# Designing a minibinder for Agrilus general odorant-binding protein 83a

Target sequence: MTTVTYFVAAVLLFCYYTNTNALLENYPPPEVLEYLKPYHTICTEKIGVSDDEVKNYKIEDNSEKMMCYMRCLGLESKWLTPDNKLQIDYIMETRLDSIADLVKNIVDNCKDVPDGTHECEKAYNLHKCAAKIEPERWFLP

Starting binder sequence: SLYNRMKRYPRQLEGAALMREILTEAFRLFVEEKLEEGGGEEALREIEAAAALYEAMIDTLNEMMRSTLEKMRRDQ

The two are predicted to dock like this:
Amino acid sequence: MTTVTYFVAAVLLFCYYTNTNALLENYPPPEVLEYLKPYHTICTEKIGVSDDEVKNYKIEDNSEKMMCYMRCLGLESKWLTPDNKLQIDYIMETRLDSIADLVKNIVDNCKDVPDGTHECEKAYNLHKCAAKIEPERWFLP
Amino acid sequence: SLYNRMKRYPRQLEGAALMREILTEAFRLFVEEKLEEGGGEEALREIEAAAALYEAMIDTLNEMMRSTLEKMRRDQ
Repeated sequence: MTTVTYFVAAVLLFCYYTNTNALLENYPPPEVLEYLKPYHTICTEKIGVSDDEVKNYKIEDNSEKMMCYMRCLGLESKWLTPDNKLQIDYIMETRLDSIADLVKNIVDNCKDVPDGTHECEKAYNLHKCAAKIEPERWFLP
Repeated sequence: SLYNRMKRYPRQLEGAALMREILTEAFRLFVEEKLEEGGGEEALREIEAAAALYEAMIDTLNEMMRSTLEKMRRDQ
């Protein structure tokens, strides 16, 4: 590879890198935040978590309260049934266009996470898998 | 979320530092090759253009790193 070709490749990599970082700076999209806000509001009240606890949440925290907050989000959005079944067709049909690839990647890789023993544990396992599969874009609403 | 941003900030700093190293080495090799071609007027103009582009890209990366450090201090 010539040094001219190498320099051009480095410039192209720079353009790709800066563009990718600009997209991440605007993540999550405002429309996604607006869509999730009612579920956040309902579930923070229902479970008894504060906005700061959600904002500062670390995926390693597997406390029952946080696991059940995640289950509440799933139930209220209808992504999860009361018997902990992931409603894949509904999710794929209702997902916002701006995050369609994100949702598909999470569903494709995380649909078979274990149920666990606690009723809220599957919801936690789904979010933990999502955080692993999409470390740059995953967040807790 | 804050958690995701806190995890992302170190990677952004490391990525910007790595990108800066890549660009610097590529520019150094470009200059070396142009001087090997004899260092004529055209080669010198090409070096000047590449240097201007290189400087702009480095400035961009340094600003990205500074901005990330500010966010890390704010969000700690």

The 76-residue binder lays two helices against the target's largely hydrophobic N-terminal helix, while its own N-terminal end reaches loops around target Tyr57 and Glu136. All structures and binding changes here are computed predictions, unconfirmed by measurement. Each variant is made from, and compared with, the baseline, the best design so far.

## Variant 1

What does Leu29Gln + Glu33Asp + Lys71Tyr do, across both helices?

Result: Predicted affinity falls. In the baseline, binder Leu29 packs on target Thr3 and Tyr6, Glu33 hydrogen-bonds to target Thr3, and Lys71 forms a salt bridge with target Glu25. Added polarity, shorter reach or lost charge could each matter, but the variant has no reliable pose.

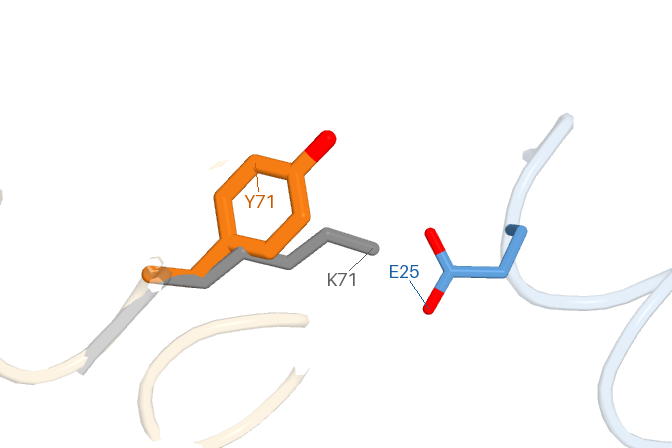
Lys71Tyr near target Glu25, overlaid on the baseline pose, with the old side chain gray, the new one orange and target residues blue. Here and below, any dashes link polar atoms that lie close in one sampled model; only those that persist from model to model count as bonds in the text.

## Variant 2

How does Arg11His, in the first helix, fare?

Result: It ranks about the same. Arginine's salt bridge with target Glu136 disappears, and the shorter histidine finds no steady partner, suggesting that this bridge is dispensable.

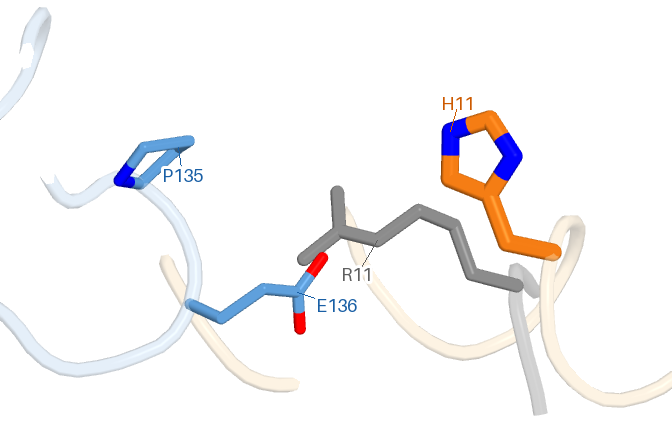
Arg11His beside target Pro135 and Glu136.

## Variant 3

What follows from Met19Phe + Ile22Val, both in the first helix?

Result: The pair is predicted to weaken binding. Binder Met19 rests against target Leu13, Phe14 and Tyr17, whereas Ile22 only grazes the target. The new pose is uncertain, and the two effects cannot be separated here.

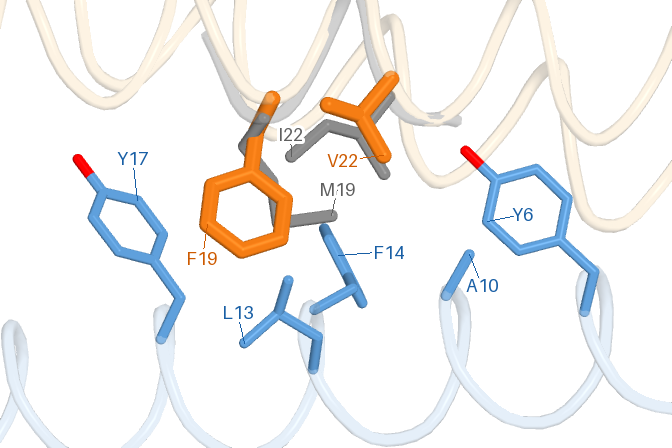
Met19Phe + Ile22Val overlaid on the baseline pose, near target Ala10, Leu13, Phe14 and Tyr17.

## Variant 4

Does Asn4Gln + Ala17Leu + Ala52Arg change anything?

Result: Predicted affinity holds level. In the binder's opening loop, glutamine preserves asparagine's hydrogen bond to the target Trp138 backbone and its packing on target Trp138 and Phe139. The two helical positions have no steady target contact before or after.

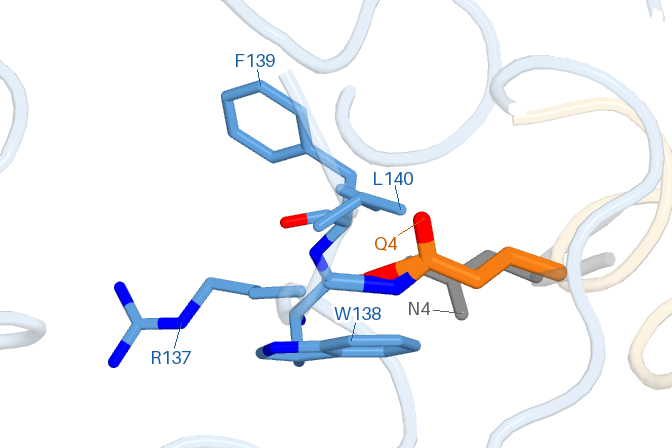
Asn4Gln beside target Trp138 and Phe139.

## Variant 5

What about Leu2Asn + Asn4Gln + Lys34Ala?

Result: The ranking is essentially unchanged. Binder Asn2 gains hydrogen bonds with target Lys55 and Asn56, but Gln4 retains only packing on target Trp138. Position 34 gives up a marginal contact with target Val4. Gains and losses may cancel.

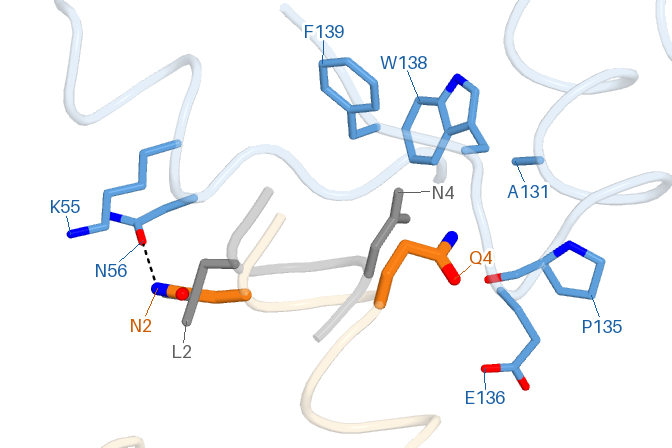
Leu2Asn + Asn4Gln near target Lys55, Asn56, Trp138 and Phe139.

## Variant 6

What does Met19Phe do alone?

Result: It is inferior by the score, so this substitution suffices for a loss. No dependable pose emerges, but a rigid ring plausibly fits poorly where flexible methionine settles among target Leu13, Phe14 and Tyr17.

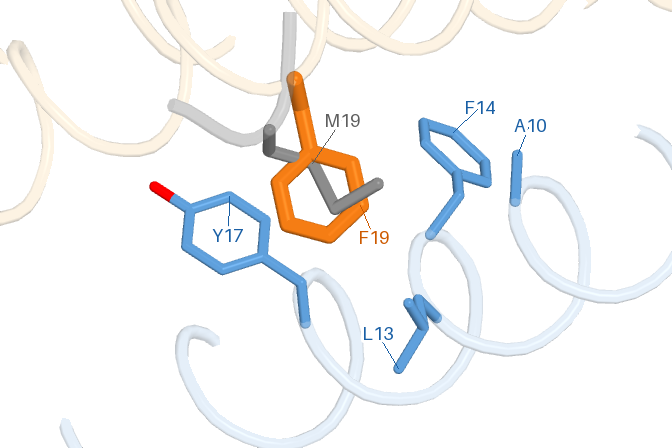
Met19Phe beside target Leu13, Phe14 and Tyr17.

## Variant 7

How does Arg5Lys + Arg8Phe + Met57Val compare?

Result: It ranks lower. Binder Arg5 has no steady partner in the baseline, but Arg8 packs on target Leu24 and Glu136, and Met57, in the second helix, on target Val11 and Phe14. Replacing either long side chain could be costly, though the unresolved pose leaves the cause open.

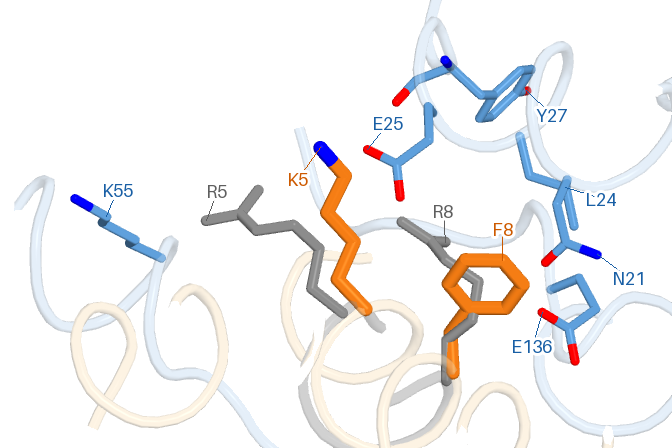
Arg5Lys + Arg8Phe overlaid on the baseline pose, near target Leu24, Tyr27 and Glu136.

## Variant 8

What happens with Gln12Asn, in the first helix?

Result: Predicted affinity stays about the same. The shorter amide loses the hydrogen bond to target Asn21, while the binder backbone still bonds to target Tyr17. The lost bond appears to contribute little.

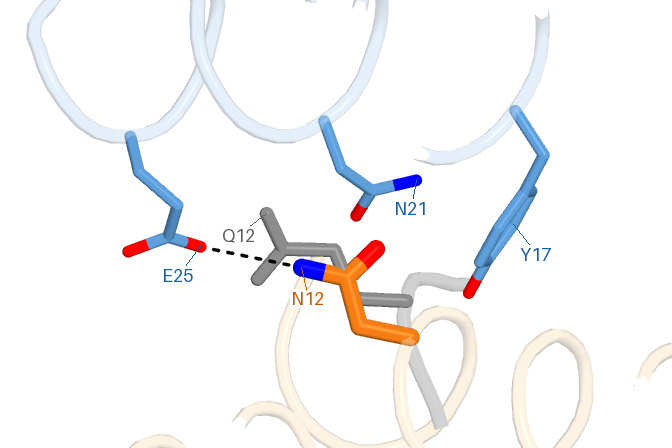
Gln12Asn beside target Tyr17, Asn21 and Glu25.

## Variant 9

Where does Ala26Asp + Leu61Ile + Lys71Thr rank?

Result: It ranks far lower, with no trustworthy pose. Binder Ala26 sits against target Tyr6 and Phe7, where burying a carboxylate is probably costly. However, the variant also reshapes binder Leu61, which packs on target Phe14 and Tyr17, and removes the charge paired with target Glu25, so no single cause is established.

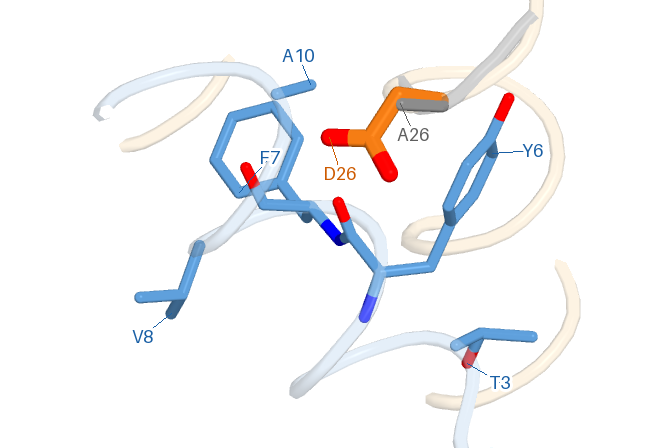
Ala26Asp overlaid on the baseline pose, near target Tyr6 and Phe7.

## Variant 10

What is the effect of Arg8Gly, in the first helix?

Result: Predicted affinity falls. Glycine removes the side chain lying against target Leu24 and Glu136 and may also loosen the helix. Both explanations are inferences, since the variant cannot be placed with confidence.

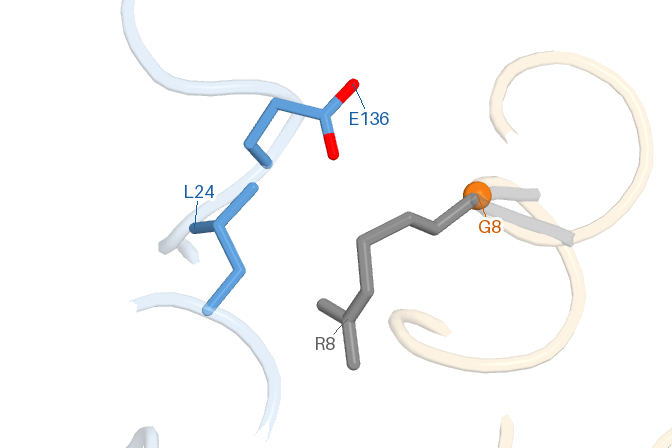
Arg8Gly overlaid on the baseline pose, near target Leu24 and Glu136.

## Variant 11

How does Ser1Leu, at the binder's tip, perform?

Result: It is predicted to strengthen binding and becomes the baseline. Serine only brushes target Lys55 and Phe139, whereas leucine packs on target Leu33, Leu36, Lys37, His40 and Pro141, probably gaining by burying nonpolar surface. Binder Arg5 also acquires a hydrogen bond to the target Tyr27 backbone.

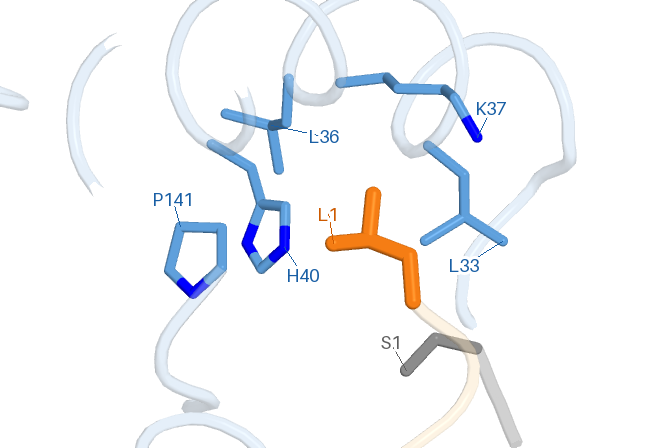
Ser1Leu near target Leu33, Leu36 and Pro141, with the old binder overlaid on the new pose.

## Variant 12

What comes of Leu1Ser + Phe30Leu + Val31Ala?

Result: The variant ranks level with the baseline. The tip's packing disappears, but binder Leu30 reaches target Thr3, Val4 and Phe7, where this baseline's phenylalanine packs only on Val4. That may compensate. Position 31 has no steady contact either way, and the baseline keeps Leu1.

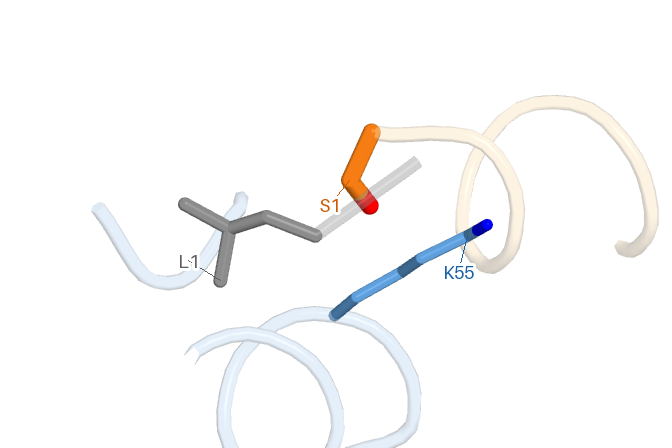
Leu1Ser near target Lys55, with the old binder overlaid on the new pose.

## Variant 13

How does Lys7Ala + Met19Ile + Leu29Glu fare along the first helix?

Result: Predicted affinity is about unchanged. Isoleucine preserves methionine's packing on target Leu13, Phe14 and Tyr17. Binder position 7 remains without a steady partner, and Glu29 packs on target Tyr6, suggesting that position 29 tolerates polarity.

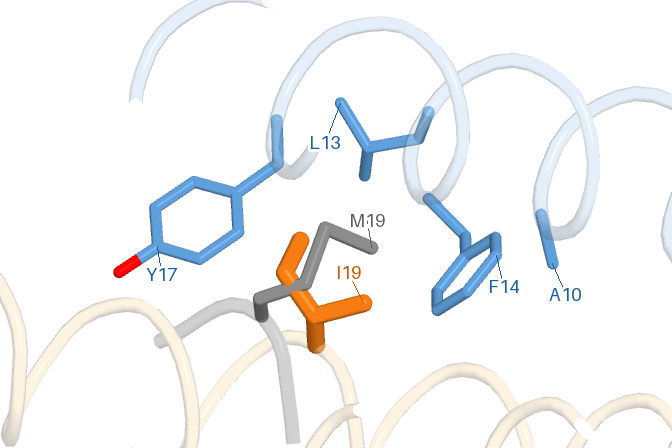
Met19Ile beside target Leu13, Phe14 and Tyr17.

## Variant 14

What does Leu1Ser + Met64Gln do?

Result: It is inferior by the score. The tip again loses its packing, and in the second helix, polar glutamine only skims target Tyr17, Thr18 and Asn21, where methionine packs. Both losses may contribute.

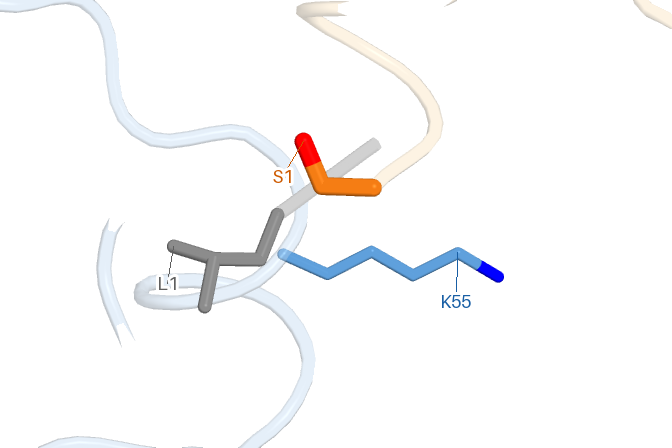
Leu1Ser near target Lys55, with the old binder overlaid on the new pose.

## Variant 15

Where does Met19Leu rank?

Result: It roughly ties with the baseline. Leucine also packs on target Leu13, Phe14 and Tyr17. Together with the isoleucine and phenylalanine variants, this suggests that the site accepts several aliphatic shapes more readily than an aromatic ring.

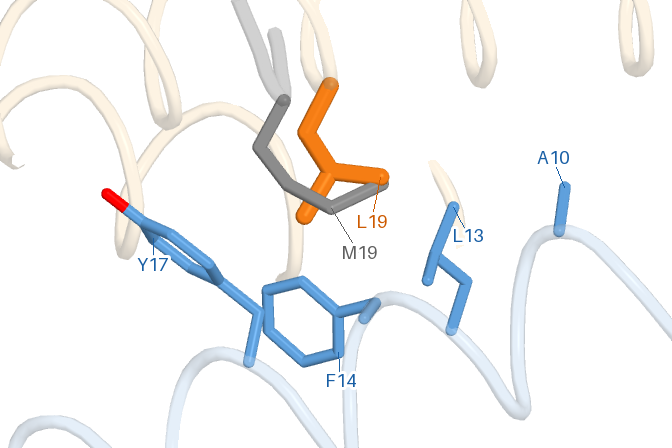
Met19Leu beside target Leu13, Phe14 and Tyr17.

## Variant 16

What follows from Leu2His + Arg11Lys + Gly15Phe?

Result: Predicted affinity rises, and all three substitutions enter the baseline. Where leucine has no steady contact, binder His2 hydrogen-bonds to the backbones of target Lys55, Tyr57 and Leu140 and packs on these and Trp138. A polar ring plausibly suits this mix of exposed backbone and bulky side chains.

Binder Lys11 forms a salt bridge with target Glu136, which arginine only grazes in the previous baseline, and Phe15 supplies a ring against target Tyr17. Binder Leu1 shifts toward target Pro28 and Phe139. The gain cannot be assigned to one substitution.

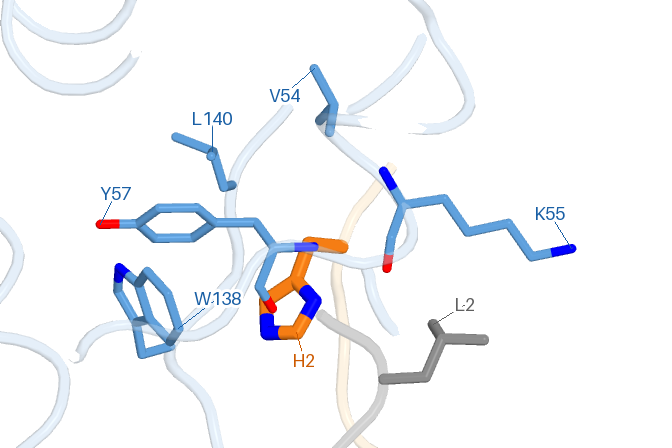
Leu2His among target Lys55, Tyr57, Trp138 and Leu140, with the old binder overlaid on the new pose.

## Variant 17

How does Lys7Leu + Ala16Gly, in the first helix, compare?

Result: It ranks far higher, and both substitutions are kept. Leucine packs on target Pro135, a nonpolar ring that lysine scarcely reaches. Position 16 remains in marginal contact with target Tyr17. Nearby, binder Tyr9 gains packing on target Leu24, and Gln12 trades its backbone hydrogen bond to target Tyr17 for packing there and a bond to target Thr20. The helix may seat better, but these contacts do not clearly explain so large a gain, and neither substitution is tested alone.

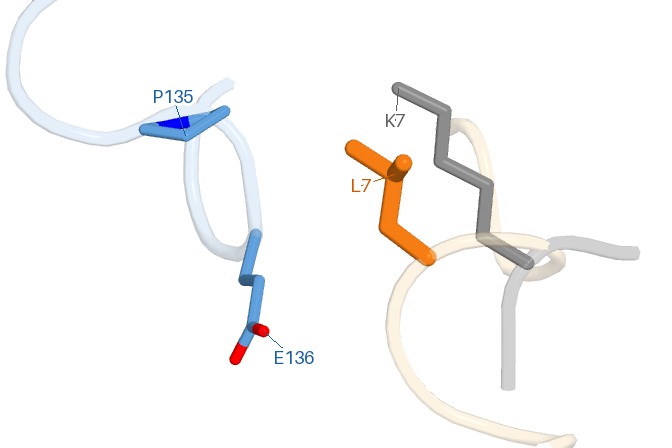
Lys7Leu beside target Pro135 and Glu136.

## The final design

Variant 17 is the best overall and ranks far above the start, with a confidently predicted interface. It carries Ser1Leu + Leu2His + Lys7Leu + Arg11Lys + Gly15Phe + Ala16Gly.

Final binder sequence: LHYNRMLRYPKQLEFGALMREILTEAFRLFVEEKLEEGGGEEALREIEAAAALYEAMIDTLNEMMRSTLEKMRRDQ

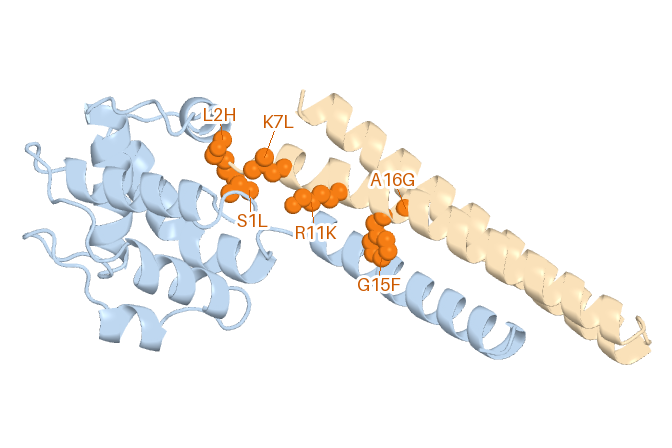
The final complex, with the target pale blue, the binder pale orange and side chains that differ from the start as orange spheres.

## What the target wants

Along the target's N-terminal helix, the predictions favor nonpolar packing: an aliphatic residue at binder position 19, with small Ala26 against target Tyr6 and Phe7. Binder Leu23, Phe27, Met57, Leu61 and Met64 complete this surface, though none is tested alone.

At the target's loops, they favor leucine at binder position 1 and retention of Arg8. Binder His2 against the target backbone and Leu7 against target Pro135 are favored within combinations, as are Lys11, Phe15 and Gly16 along the first helix. The salt bridge from binder position 11 appears optional, while both variants removing the one between binder Lys71 and target Glu25 rank lower, alongside other changes.

The predictions argue against phenylalanine at binder position 19 and glycine at 8 and, less certainly, against a charge at 26 or a polar residue at 64.